# Fitting a helical minibinder to a TnsA domain

How do you grip greasy side chains that sit on strands and loops, with polar groups scattered among them? A binder has to cover the hydrocarbon without stranding the groups that need hydrogen bonds. That is the problem posed by our target, a bacterial TnsA endonuclease N-terminal domain-containing protein.

Here is the target: MISKKGTLTQLKKSPYGSEDYDSALEREYMVELERDSAVVRWTKKHRLKIPYKVFGFPHKYLPDFSVEYKDGHKEIHETKGLPLILWLSTKLKREAAEEYFEKLGWKYKMITKGRAAFYNKI

And here is our starting minibinder, 88 residues long: MSKKKFRKTAKRLLRAYKKAVKKHKRLTKKAKKTKSKKKKKRLRKKIDKTLALMDSLEEQRDDLMEDNGASPETIQNIARKHNLIVAA

Co-folded model of the target and the binder:
Amino acid sequence: MISKKGTLTQLKKSPYGSEDYDSALEREYMVELERDSAVVRWTKKHRLKIPYKVFGFPHKYLPDFSVEYKDGHKEIHETKGLPLILWLSTKLKREAAEEYFEKLGWKYKMITKGRAAFYNKI
Amino acid sequence: MSKKKFRKTAKRLLRAYKKAVKKHKRLTKKAKKTKSKKKKKRLRKKIDKTLALMDSLEEQRDDLMEDNGASPETIQNIARKHNLIVAA
Repeated sequence: MISKKGTLTQLKKSPYGSEDYDSALEREYMVELERDSAVVRWTKKHRLKIPYKVFGFPHKYLPDFSVEYKDGHKEIHETKGLPLILWLSTKLKREAAEEYFEKLGWKYKMITKGRAAFYNKI
Repeated sequence: MSKKKFRKTAKRLLRAYKKAVKKHKRLTKKAKKTKSKKKKKRLRKKIDKTLALMDSLEEQRDDLMEDNGASPETIQNIARKHNLIVAA
């Protein structure tokens, strides 16, 4: 059985040299970030906790990836299968994160499996 | 997985998810009414566990769709058919 969780090591663009993944999609995306010539640094070990509410009750969450580009701009990337935008928790987290990071001048992106094939189908 | 087994599994996950959402809502109302710090702290723990379950069920639904090549619309249609839609 192939574990969906683990650690990649010898990462050139991680400030820690190693990073943990919680899914096959995250592992695949880490490899893509290492290969992306526009990316200078990325990590999952950031401490950006985003407040959001569910039925008015406060919660916090940690987005997946902090990504820094060669031009200096920064983004938050979340890896998710191709989910319905109507999933309550996912929707509320996305809305809160978009608002939070807009104020910082960061872009928020949702990264899905089969990204290239998805774009070609549209 | 067979079409029949896929729909049965999806329905089970959607029902569990709706149940968890109702539980979160109920516990949140109770926490707002409670004045005791000790009771509020216990309710917060229960609410956090319920949210973790909701997140896990969302992941299980995504995995089910991915493993079976199903579209998000297919899951939405099952939810509508069985009155299992949960709104934000």

Every structure and change in binding here comes from a computer model, and none is measured. Each variant is made from the incumbent, the best design so far. Mutations are always in the binder, and I label target residues as such.

## D62R

We begin on helix 2, where Asp62 hydrogen-bonds to target Trp87. With arginine there, predicted affinity decreases. Arg62 lies against target Gly81 instead, the binder moves, and Glu58 loses its bond to the backbone of target Ser89. Those lost hydrogen bonds probably account for the cost.

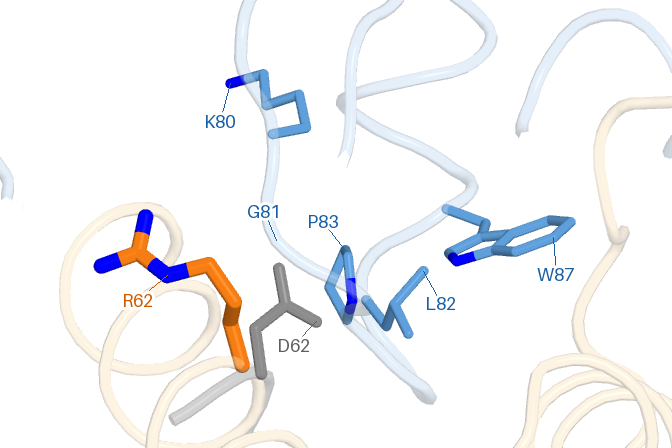
D62R near target Gly81 and Trp87, with the old side chain gray, the new one orange and target residues blue. Dashes in these pictures mark polar contacts in a single prediction; the text goes by what most predictions agree on, which may be fewer bonds.

## I47F, R61T and E66H

Along the same helix, Ile47 contacts target Phe57, Arg61 leans on target Trp87, and Glu66 grazes target Lys113. This variant underperforms in silico. The model cannot place it reliably, so we have no new contacts to explain why.

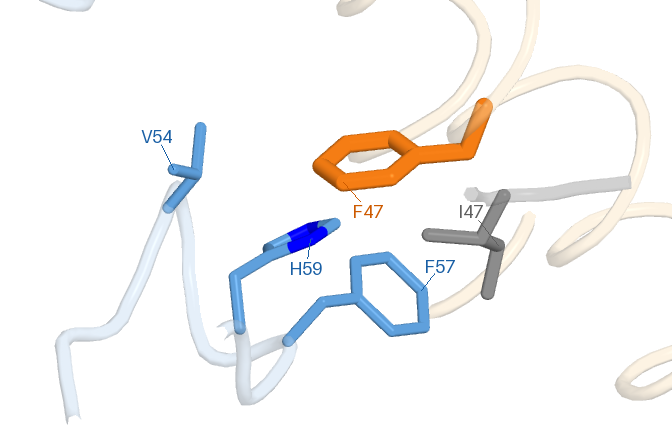
I47F beside target Val54, Phe57 and His59.

## R44K and Q76E

Arg44 on helix 2 rests against target Phe57, and Gln76 on helix 3 against target Leu86. The pair is predicted to be roughly neutral, so the incumbent stays. Both replacements keep those contacts, plausibly because they offer similar hydrocarbon stems, although Asp62 loses its bond to target Trp87.

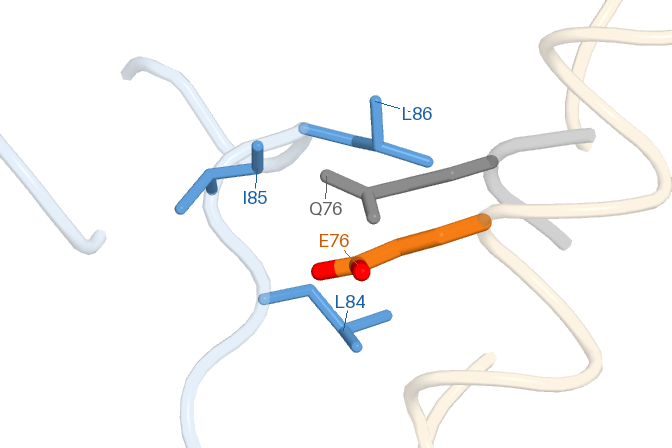
Q76E with target Leu84, Ile85 and Leu86.

## D55E and D62R

Asp55 on helix 2 hydrogen-bonds to target Ser89 and forms a salt bridge with target Lys93. It changes together with Asp62, the partner of target Trp87. The variant comes out ahead in the prediction and becomes the incumbent.

Glu55 keeps the salt bridge and now simply touches target Ser89, while Arg62 meets target Pro83 and Leu84. As the binder resettles, Leu51 gains target Val54 and Met65 gains target Trp87, though hydrogen bonds to target Leu88 and Thr90 disappear. Remember that D62R alone falls behind. Perhaps the longer glutamate preserves the salt bridge in a position that suits the arginine.

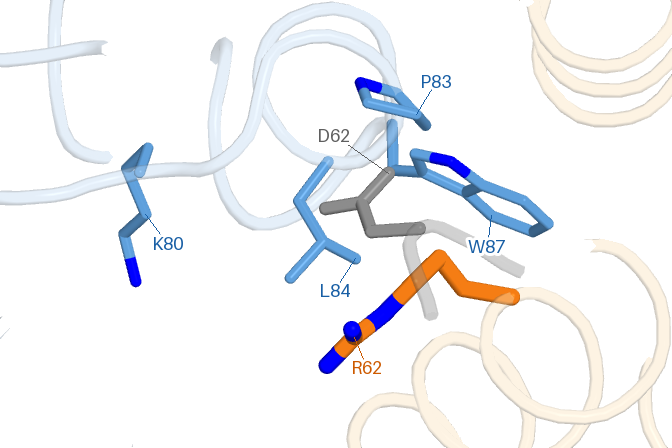
D62R among target Lys80, Pro83, Leu84 and Trp87.

## H24E, I47L and E55D

His24 on helix 1 touches target Val54 and Phe55 and hydrogen-bonds to target His59. Ile47 covers target Phe57, and Glu55 pairs with target Lys93. Predicted affinity decreases sharply, and no dependable binding arrangement emerges. A charge beside hydrophobic residues could be responsible, as could shortening the acid at position 55.

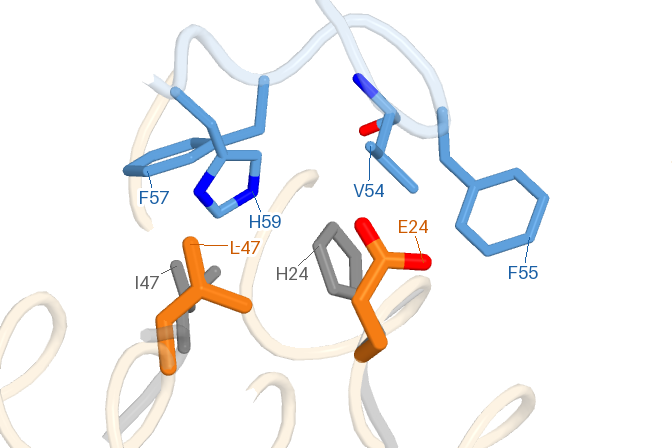
H24E and I47L near target Val54, Phe55, Phe57 and His59, with the variant overlaid on the earlier design's pose.

## I47L and L51F

These positions are a turn apart on helix 2, with Ile47 against target Phe57 and Leu51 against target Val54 and His59. The combination is expected to hurt badly. Its placement is uncertain, so a poor fit of the reshaped side chains is only a guess.

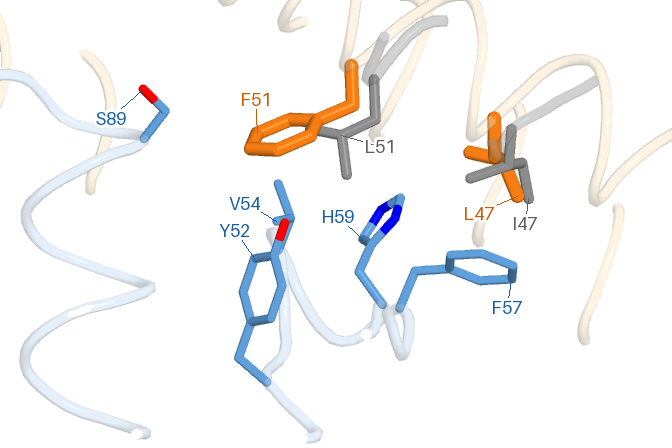
L51F and I47L with target Tyr52, Val54, Phe57 and His59.

## R44I, E58H and I78M

Arg44 touches target Phe57 and bonds to the backbone of target Pro58. Glu58 contacts target Trp87 and bonds to target Ser89, while Ile78 on helix 3 has no lasting partner. This variant comes out behind in the prediction.

Ile44 retains target Phe57, His58 meets target Pro83, Leu84 and Trp87, and Met78 stays unengaged. Both hydrogen bonds vanish, and the displaced binder draws Arg61, Met65 and Ala79 off target Trp87. Those losses probably outweigh the gains.

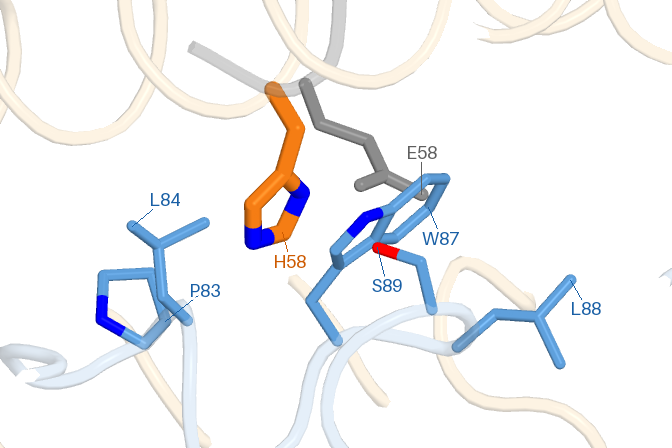
E58H beside target Pro83, Leu84, Trp87 and Ser89.

## V21R, R44F and R80V

Val21 on helix 1 sits against target Phe55, Arg44 holds target Phe57 and Pro58, and Arg80 on helix 3 makes no consistent contact. The set is predicted to be strongly deleterious. There is no trustworthy complex to inspect, but phenylalanine cannot supply arginine's hydrogen bond, and a charge at position 21 may suit its aromatic neighbor poorly.

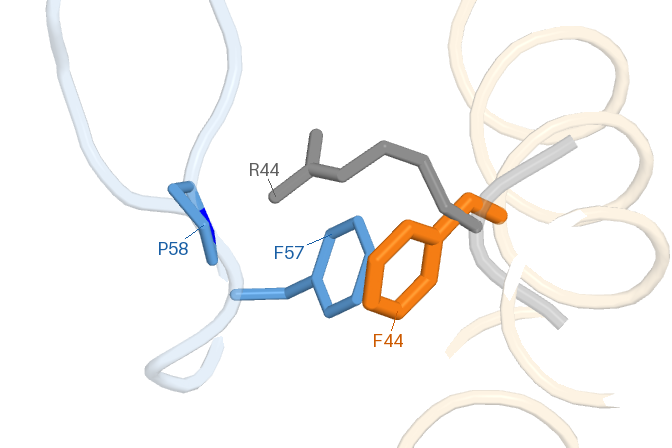
R44F next to target Phe57 and Pro58.

## L51W

Leu51, which touches target Val54 and His59, becomes tryptophan. Predicted affinity increases, and we have a new incumbent. Trp51 keeps both contacts, adds target Tyr52, Leu88 and Ser89, and hydrogen-bonds to that tyrosine. Here we can credit a single mutation. The broad indole ring apparently bridges the target's strands and helix while offering a polar NH.

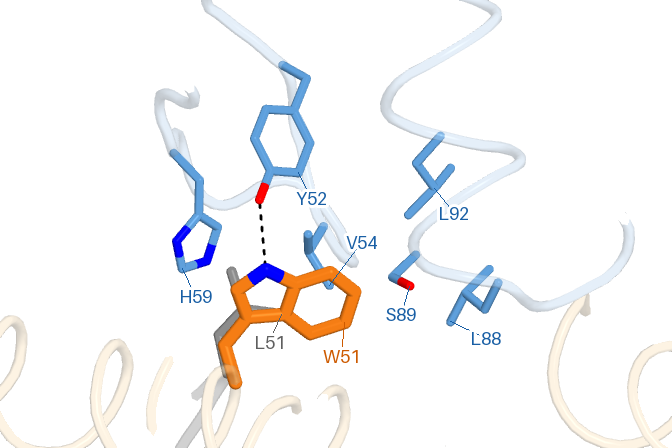
L51W among target Tyr52, Val54, His59, Leu88 and Ser89.

## H24I, W51M and R62W

His24 engages target Val54, Phe55 and His59, Trp51 makes the bridge just described, and Arg62 touches target Leu84. In silico, this variant underperforms by a wide margin and has no reliable placement. Losing the hydrogen-bonding rings at positions 24 and 51 is a plausible cause, though Trp62 may contribute.

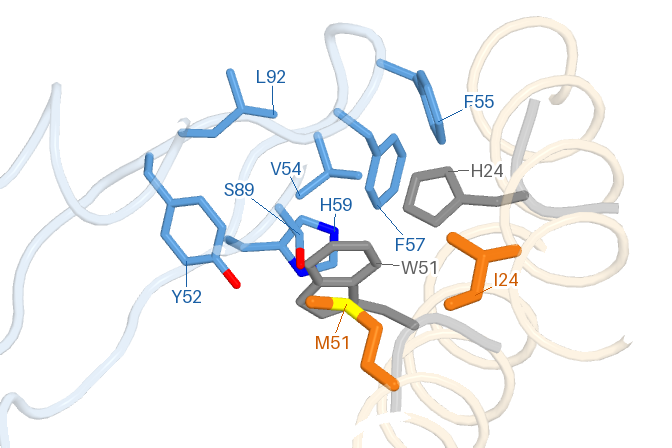
W51M and H24I with target Tyr52, Val54, Phe55 and His59.

## I47L

Now Ile47, the neighbor of target Phe57, changes alone. Predicted affinity is about the same, and the incumbent keeps isoleucine. Leu47 makes the same contact, and Glu58 adds a bond to the backbone of target Leu88. This suggests that the earlier losses involving I47L owe more to its companions, although the background differs.

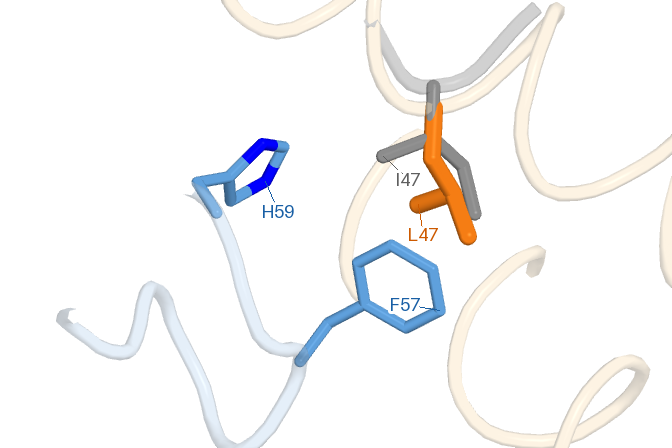
I47L beside target Phe57 and His59.

## R61L, P72D and N83Q

Arg61 lies along target Trp87. On helix 3, Pro72 touches target Leu82, and Asn83 bonds to the backbone of target Leu86. Together these mutations are expected to hurt. Leu61 keeps its partner, Asp72 meets target Pro83 and Leu86, and Gln83 disengages. The lost bond may matter, as may the hydrophobic contacts that Met54, Ala79 and Val86 give up as the binder moves.

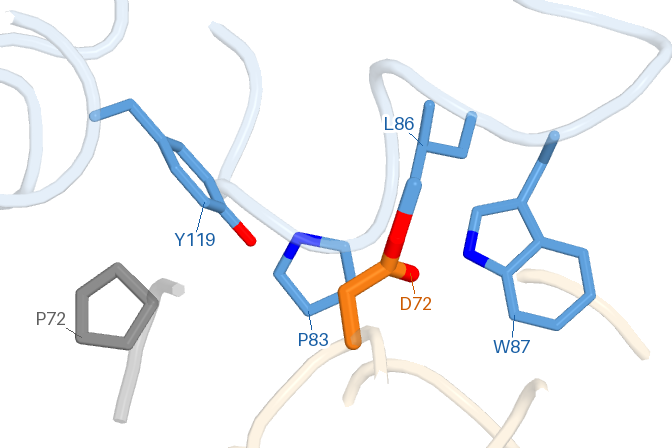
P72D near target Pro83 and Leu86, with the old binder overlaid on the new pose.

## H24Y, D67L and A79E

His24 contacts target Val54, Phe55 and His59. Asp67 on helix 2 has no regular partner, and Ala79 on helix 3 nestles against target Leu86 and Trp87. This variant outperforms the incumbent in silico, so all three mutations carry forward.

Tyr24 preserves histidine's contacts and adds a hydrogen bond to the backbone of target Val54. Leu67 remains unengaged, and Glu79 only brushes alanine's former partners. Meanwhile, Glu66 gains target Gly81 and a backbone bond to target Leu82. Tyrosine is a likely contributor, but no variant isolates it.

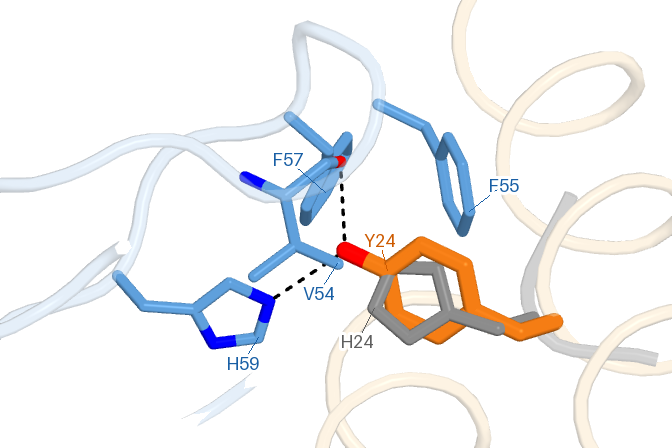
H24Y with target Val54, Phe55 and His59.

## A31I and E79W

Ala31 on helix 1 skims target Phe57, as Glu79 does target Leu86 and Trp87. Enlarging both leaves the variant far behind in the prediction. Ile31 does reach target Phe57, but Trp79 finds no stable partner. The added bulk may push the binder out of register, since Trp51 loses target Leu88 and Glu66 loses target Gly81 and its bond to target Leu82.

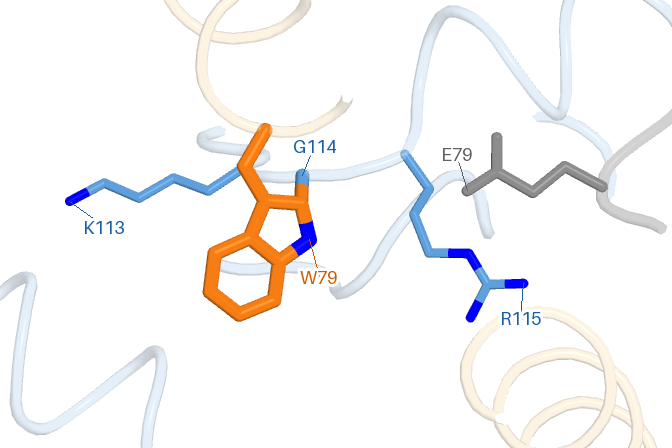
E79W near target Lys113, Gly114 and Arg115, with the old binder overlaid on the new pose.

## K25I and R44I

Lys25 on helix 1 flanks target Phe55, while Arg44 engages target Phe57 and Pro58. Predicted affinity decreases steeply. Ile25 keeps its contact, but Ile44 scarcely reaches the ring and cannot make the backbone bond. Glu66 also loses its bond to target Leu82. Arginine's reach and polar tip seem valuable, though the mutations cannot be separated.

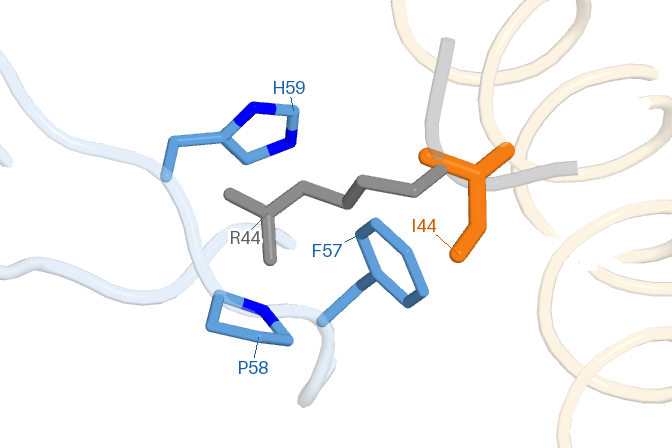
R44I beside target Phe57, Pro58 and His59.

## E58M and E66S

Glu58 touches target Trp87 and bonds to both the side chain and backbone of target Ser89. Glu66 holds the target loop at Gly81 and Leu82. Replacing them is predicted to be highly deleterious. Met58 has no persistent contact, Ser66 merely grazes target Phe118 and Tyr119, and Arg61, Met65 and His82 leave target Trp87 as the binder repositions. The glutamates' hydrogen bonds may keep that hydrophobic cluster aligned.

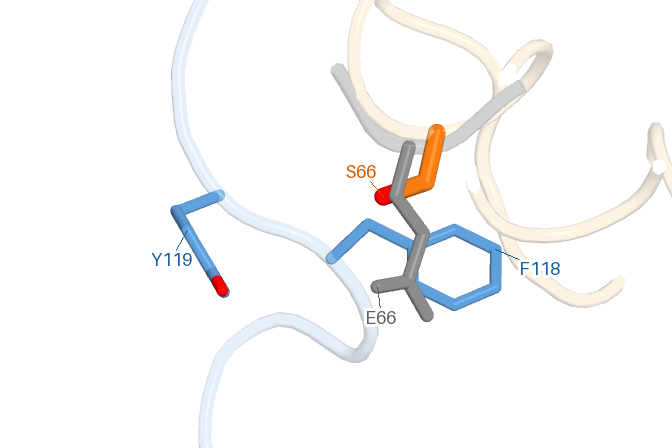
E66S near target Phe118 and Tyr119, with the old binder overlaid on the new pose.

## H24Y, L51W, D55E, D62R, D67L and A79E together

The best design carries these six mutations. It comes out far ahead of the start in the prediction, with a confidently modelled interface.

Here is its sequence: MSKKKFRKTAKRLLRAYKKAVKKYKRLTKKAKKTKSKKKKKRLRKKIDKTWALMESLEEQRRDLMELNGASPETIQNIERKHNLIVAA

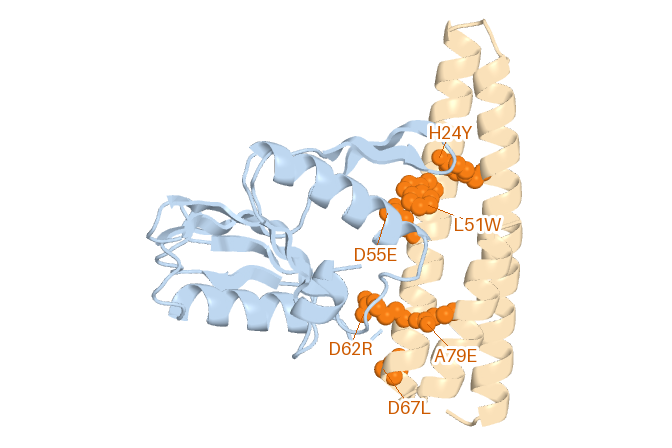
The whole final complex, with the target pale blue, the binder pale orange and side chains that differ from the start as orange spheres.

So what does this target want? Along its strands, the predictions favor aromatic rings that also hydrogen-bond: tryptophan at binder position 51 and, less certainly, tyrosine at 24. Val21 and Lys25 cover target Phe55, while target Phe57 takes isoleucine or leucine at 47 and a long, basic side chain at 44.

Across the target's loop and helix, they favor glutamates at 55, 58 and 66, reaching target Lys93, Ser89 and the Leu82 backbone respectively. Arg61, Arg62, Met65 and His82 surround target Trp87, with Arg62 favored only alongside Glu55. They disfavor combinations that strip away hydrogen-bonding groups, put charge at 21 or 24, or add bulk at 31 and 79. In these models, hydrophobic coverage serves best when the polar anchors stay in place.